The target is a DUF2141 domain-containing protein from Carboxylicivirga.

Target sequence: METVILSAKNRNEYVELTTGVKLVTIEVSRQNCKDVLLEVVDEQGQSKGKPLEKWLPQIKAKNIAGLRFMMNDFSTKPIEIKLTWK

Starting minibinder: SEEEENERALDRIIERFLELFRAYEKAKAKAKALGSEELERKVAEAARYLRQFASLILIAHRFGLARDPDVQGRLEEAKRKIEKLVREVMNN

Predicted starting complex, target first:
């Protein structure tokens, strides 16, 4: 399990995953998911971005190398996102 | 449908944002390596426009406004400012 904390001082966070990941489970409050963009990066460096809520509750793909979280400019409260992958 | 067209427009806007963000990251790295207060100020300004862009994306998503002319105009303005600032940093 990995925890990402976004805040006014750290509005962007990249999480590098282990090799061979095909499933990421995302836990975040309903209110917090509306303030975040998530880019999913594959092992070839190709990526796709969507509002976080469109990825919930799970990302399933052939391969997942990393996740980039980007918090919007309007939110000032810390946003906690919990990740589990396999 | 109208929802599908808005979703495709939103996807294109997000792709543009990610390109700008990567260009910004390169400019940020260069300004830091050079240790220039002037260039770091330009990077900080570009970061503010990137945050505005991301906020507009999330507003466009929340309210179905990805194809709205006013939203598109604000996105284009932010893009131009980011590109100008990044170019100014990268030309050093």
């Amino acid at each position: 399990m990995e925890t990402v904390i976004l805040s006014a001082k750290n509005r962007n966070e990249y999480v590098e995953l282990t090799t061979g990941v095909k499933l990421v489970t995302i836990e975040v409050s309903r209110q917090n998911c509306k303030d975040v963009l998530l880019e999913v990066v594959d092992e070839q460096g190709q990526s796709k971005g969507k509002p976080l809520e469109k990825w919930l509750p799970q990302i399933k793909a052939k391969n997942i190398a990393g996740l980039r979280f980007m918090m919007n400019d309007f939110s000032t409260k810390p946003i906690e996102i919990k990740l589990t992958w396999k | 449908s109208e929802e599908e067209e808005n979703e495709r427009a939103l996807d294109r806007i997000i792709e543009r944002f990610l390109e700008l963000f990567r260009a910004y990251e390169k400019a940020k790295a260069k300004a830091k390596a050079l240790g220039s207060e002037e260039l770091e100020r330009k990077v900080a300004e570009a970061a503010r426009y990137l945050r505005q862009f991301a906020s507009l994306i999330l507003i466009a998503h929340r309210f179905g406004l990805a194809r709205d002319p006013d939203v598109q105009g604000r996105l284009e303005e932010a893009k131009r400012k980011i590109e100008k600032l990044v170019r100014e940093v990268m030309n050093n």

All structures and binding effects described here were computed, and would have to be confirmed by experiment.

## Step 1: F21I

F21I replaced an aromatic ring in the binder's first helix with a smaller, branched side chain. The starting design, the first incumbent, could not be placed reliably on the target, so the partners of F21 were unknown. Predicted binding stayed about the same, and F21 was kept. The mutant's placement was uncertain too.

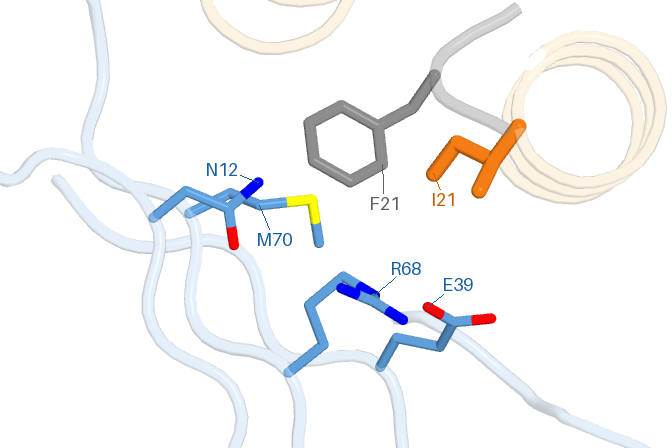
F21I, with the old side chain in gray, the new one in orange, and target residues N12, E39, R68 and M70 in blue. Each close-up shows one of several predicted models, with close polar atoms joined by dashes; the text goes by what most predictions agree on, which may be fewer bonds.

## Step 2: L18I

L18I exchanged a helix 1 leucine, with no assignable contacts, for its isomer. The mutation was expected to hurt and was dropped. No clear binding mode emerged. Isoleucine branches next to the backbone and suits helices less well than leucine, which may have contributed.

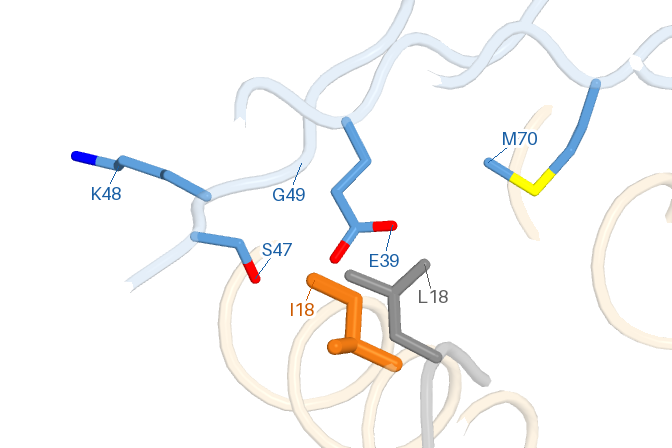
L18I with target residues E39, S47, K48, G49 and M70.

## Step 3: L18R

L18R put a long, positively charged side chain in place of the same leucine. By the model, this variant was less likely to bind than the incumbent, so L18 stayed. Its contacts were unresolved, but the two substitutions together suggested that both leucine's shape and its nonpolar character mattered.

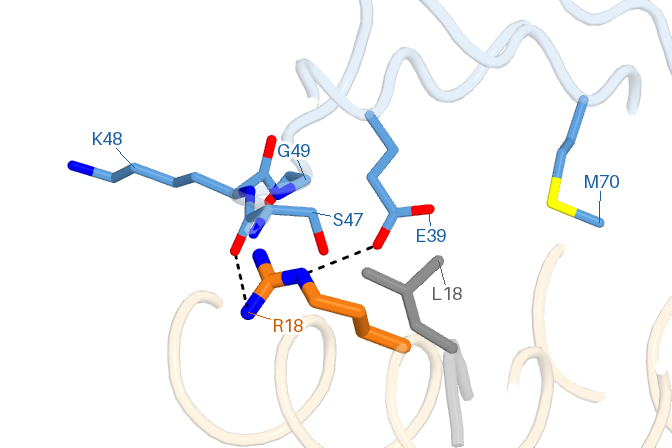
L18R with target residues E39, S47, K48, G49 and M70.

## Step 4: I14A

I14A cut a helix 1 isoleucine, its partners also unknown, back to a methyl group. This was expected to hurt, and I14 was retained. The binder still had no settled position. Since alanine favors helices, lost hydrophobic bulk was a likelier cause than a disrupted helix.

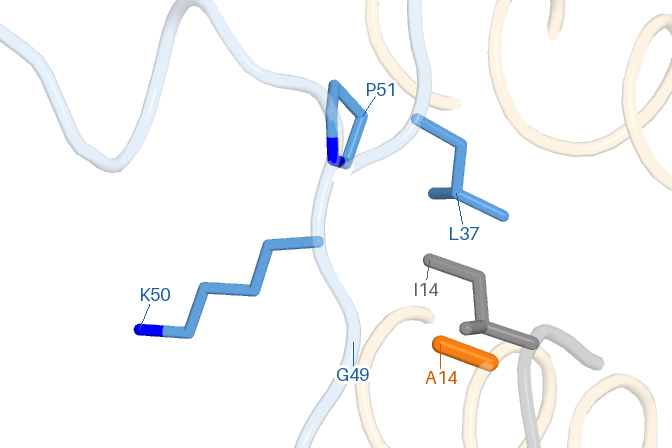
I14A with target residues L37, G49, K50 and P51.

## Step 5: E7K+H61Y

E7K+H61Y reversed a charge in helix 1 and enlarged an aromatic side chain in helix 2. Neither original residue had reliable contacts. The model rated the pair less likely to bind, and both mutations were discarded. With the complex still undefined and neither tried alone, the cost could not be assigned to either.

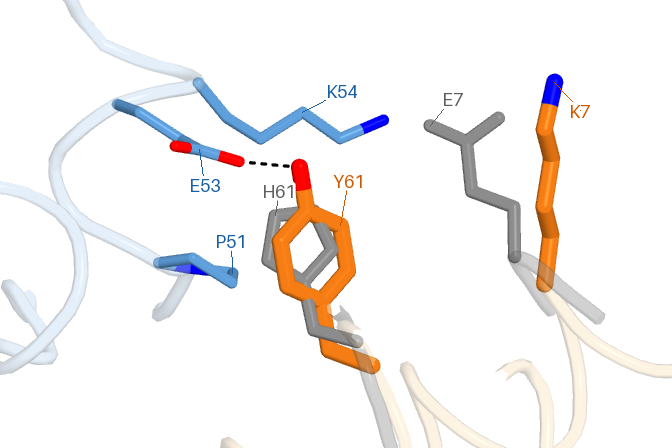
E7K+H61Y with target residues P51, E53 and K54.

## Step 6: R8E

R8E turned a positive helix 1 residue with no known partner into a negative one. It was expected to make little difference, and the incumbent stood. The binding mode remained uncertain, though tolerance of a full reversal suggested that charge here mattered little in this design.

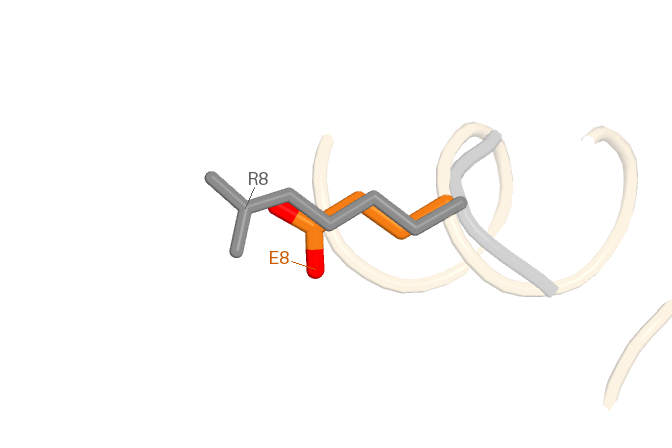
R8E, with no target residue near enough to be drawn.

## Step 7: E15D

E15D shortened an acidic helix 1 side chain by one methylene group. The contacts of E15 were unknown. The variant was more likely to bind, by the model, and became the incumbent. The binder now took a well-defined position on the target, yet D15 itself made no consistent contact with it, so the contacts did not explain the gain.

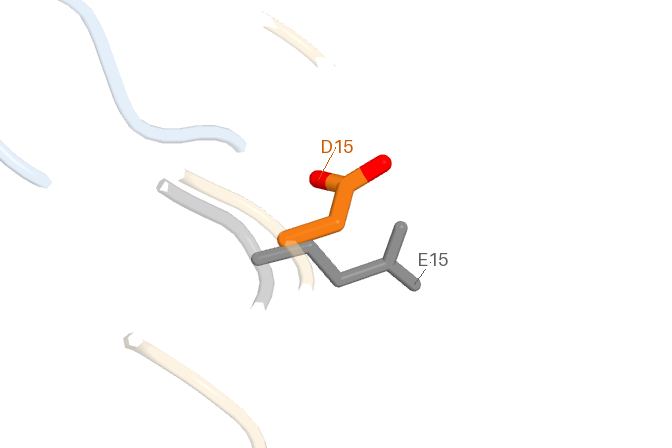
E15D, with no target residue within drawing range.

## Step 8: L58N

L58N introduced a small polar amide into helix 2, where leucine had rested against target D35, V36, L37 and N72. The mutation was expected to hurt badly and was rejected. The binder could no longer be placed with confidence. Asparagine is costly to remove from water and offers little nonpolar surface, so the design had probably lost a hydrophobic anchor.

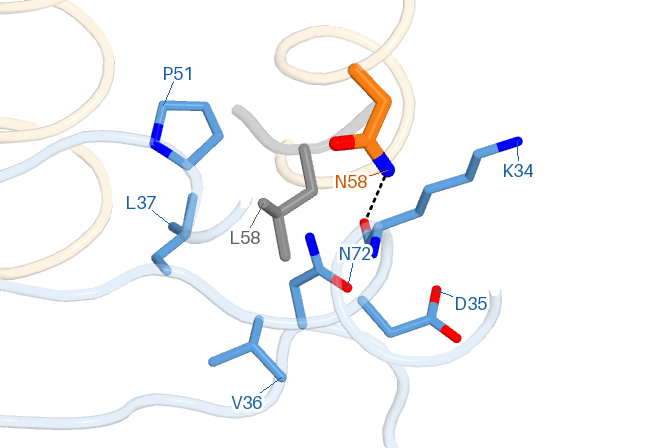
L58N with target residues K34, D35, V36, L37, P51 and N72.

## Step 9: A54L+L58F

A54L+L58F enlarged two nonpolar residues one turn apart in helix 2. A54 had no lasting contact with the target, while L58 lay against target D35, V36, L37 and N72. By the model, the double mutant was far more likely to bind, and it became the incumbent.

L54 reached target L37, M70 and N72, and F58 kept the leucine's partners while adding target K34. Elsewhere, binder S55 lost a hydrogen bond to the backbone of target D73, and binder I57 and H61 lost their packing against target L37 and E53, respectively. Broader nonpolar packing on the target's strands probably outweighed these losses, although neither mutation could be credited alone.

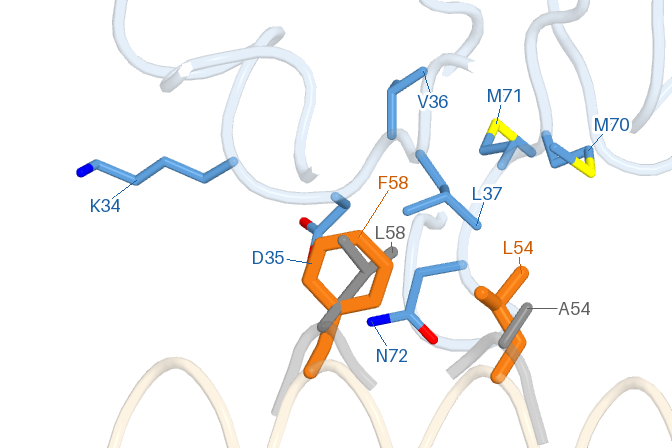
A54L+L58F with target residues K34, D35, V36, L37, M70, M71 and N72.

## Step 10: S55N

S55N replaced a hydroxyl with a longer amide in helix 2, where serine now touched only target F74. The change was expected to help and joined E15D and A54L+L58F in the incumbent.

N55 hydrogen-bonded to both the backbone and the side chain of target D73, and sat against D73 and F74. Binder F58 also gained contact with target P51. The amide's extra reach probably let it satisfy polar groups that serine no longer engaged.

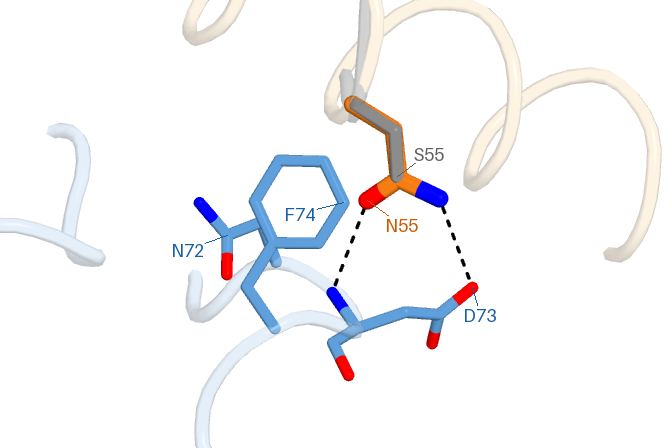
S55N with target residues N72, D73 and F74.

## Step 11: F17Y

F17Y added a hydroxyl to a helix 1 ring that lay against target L37 and M70. The model found the variant about as likely to bind as the incumbent, so F17 remained. Tyrosine touched the same residues and formed no hydrogen bond to the target, suggesting that the ring did the work in both cases.

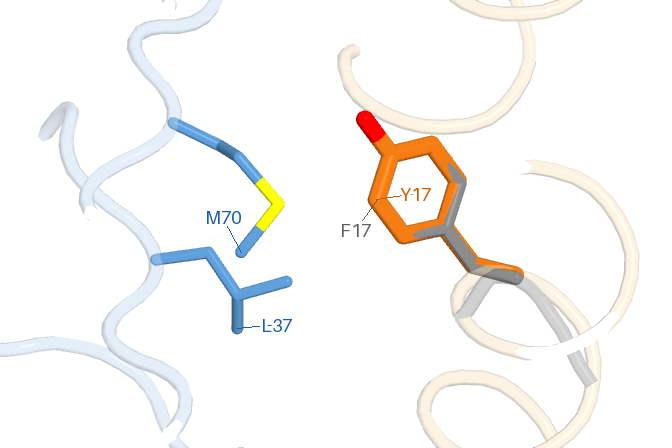
F17Y with target residues L37 and M70.

## Step 12: L54N

L54N put an amide where the helix 2 leucine met target L37, M70 and N72. Binding became less likely, by the model, and L54 was kept.

N54 hydrogen-bonded to the backbone of target M71 and still touched N72, but lost L37 and M70. Binder R51 picked up contact with target R11. The new hydrogen bond apparently did not repay the lost hydrophobic packing, perhaps because it merely replaced a bond to water.

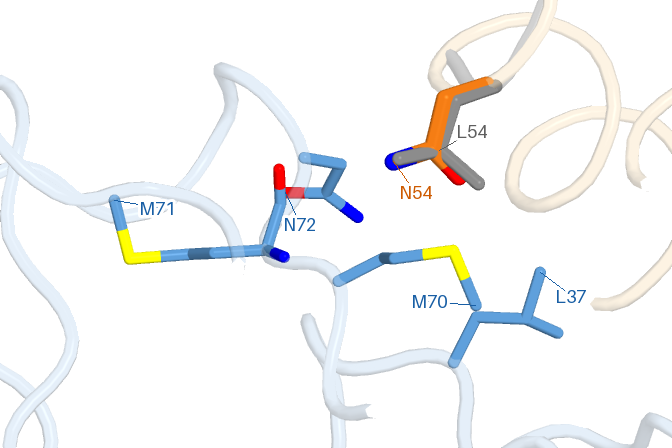
L54N with target residues L37, M70, M71 and N72.

## Step 13: F58Y

F58Y added a hydroxyl to the helix 2 ring lying among target K34, D35, V36, L37, P51 and N72. This mutation was expected to hurt and was not carried forward.

Y58 touched only target K34 and F74. The hydroxyl may have been hard to fit or bury, displacing the ring from its site. The same chemical change had been neutral at binder position 17, so its predicted cost depended on the surroundings.

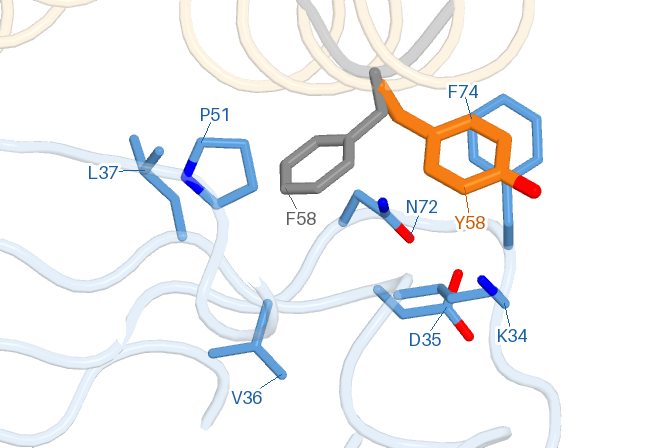
F58Y with target residues K34, D35, V36, L37, P51, N72 and F74.

## Step 14: L54Q

L54Q replaced the leucine touching target L37, M70 and N72 with an amide longer than asparagine. The result was far less likely to bind, by the model, and the incumbent held.

Q54 hydrogen-bonded to the backbones of target M70 and M71 but kept none of leucine's packing. Binder F58 lost target P51, while binder L10 gained it and binder I14 met target K50 and P51, suggesting a shifted interface. As with asparagine, polar bonds seemed a poor substitute for nonpolar contact here.

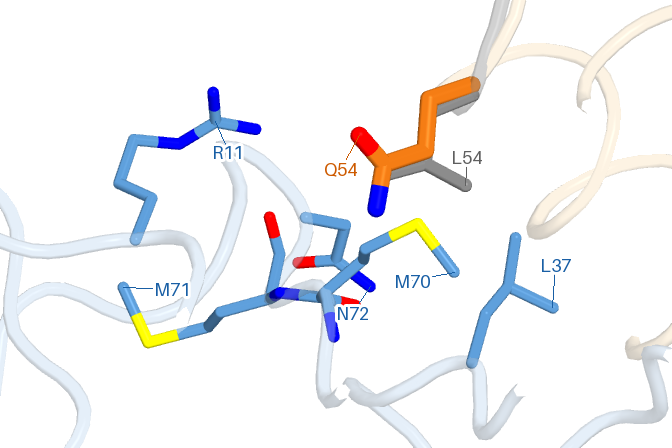
L54Q with target residues R11, L37, M70, M71 and N72.

## Step 15: N55Y

N55Y placed a bulky ring where the helix 2 asparagine hydrogen-bonded to target D73 and leaned on D73 and F74. It was expected to hurt greatly, so N55 stayed.

Y55 retained only target F74, and binder F58 lost target P51. Serine and tyrosine both touched F74 and both fared worse than asparagine, which pointed to the interactions with D73 as this position's main contribution.

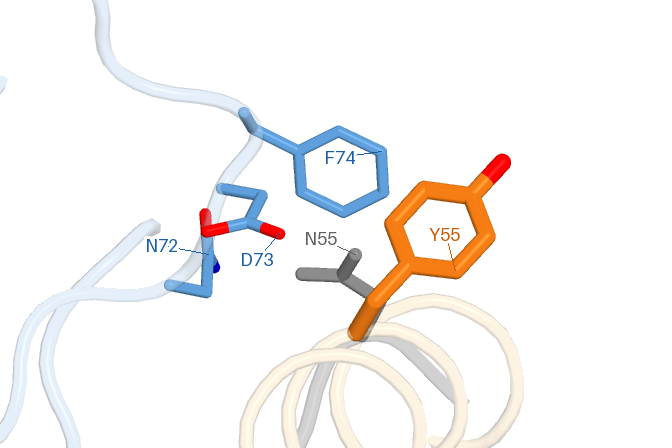
N55Y with target residues N72, D73 and F74.

## Step 16: L18V+R22A

L18V+R22A shortened two helix 1 residues. L18 had contacted target E39 and M70, and R22 had formed a salt bridge with E39. Together the mutations were expected to hurt, and neither was kept.

V18 touched only target E39, and A22 had no stable partner. Binder D15 gained a salt bridge with target K48, and binder F21 reached target M70. These gains apparently fell short of replacing the lost packing and charge pair, though the two mutations' effects could not be separated.

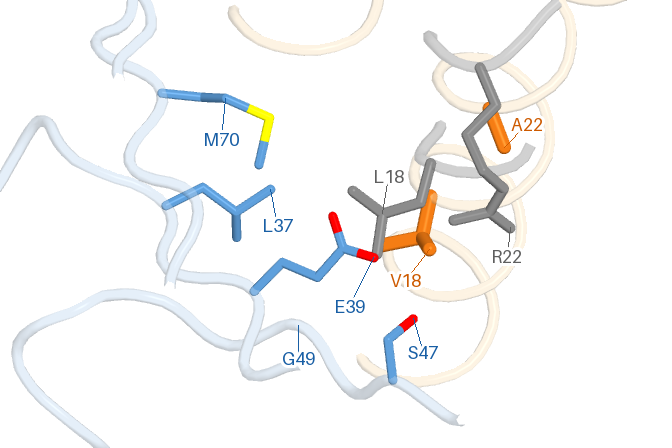
L18V+R22A with target residues L37, E39, S47, G49 and M70.

## The final design

The best design carried E15D+A54L+S55N+L58F and was far more likely to bind than the start, by the model.

Final sequence: SEEEENERALDRIIDRFLELFRAYEKAKAKAKALGSEELERKVAEAARYLRQFLNLIFIAHRFGLARDPDVQGRLEEAKRKIEKLVREVMNN

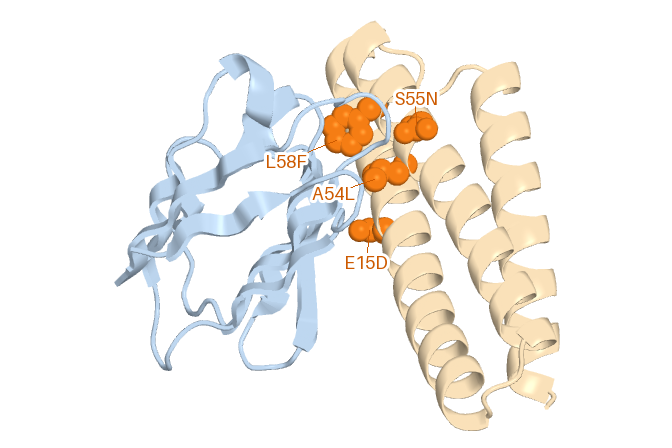
The whole final complex, with the target in pale blue, the binder in pale orange, and the side chains changed by E15D+A54L+S55N+L58F as orange spheres.

## What the target wanted

The predictions favored a nonpolar center over target L37 and M70. Binder helix 2 supplied leucine at 54 and phenylalanine at 58, while helix 1 added I14, L18 and a ring at 17, either phenylalanine or tyrosine. Beside this patch, they favored asparagine at binder position 55, hydrogen-bonded to target D73. Aspartate at 15 was preferred to glutamate for no evident structural reason.

Complementary charges surrounded the modelled center: binder E7, D11, R22, R51 and R62 paired with target K54, K48, E39, D73 and D35, respectively, although none of these pairs was tested in isolation.

The predictions argued against amides at binder positions 54 and 58, tyrosine at 55 or 58, trimming I14, and replacing L18. They favored added hydrogen bonds at the polar edge, but not at the expense of packing in the hydrophobic center.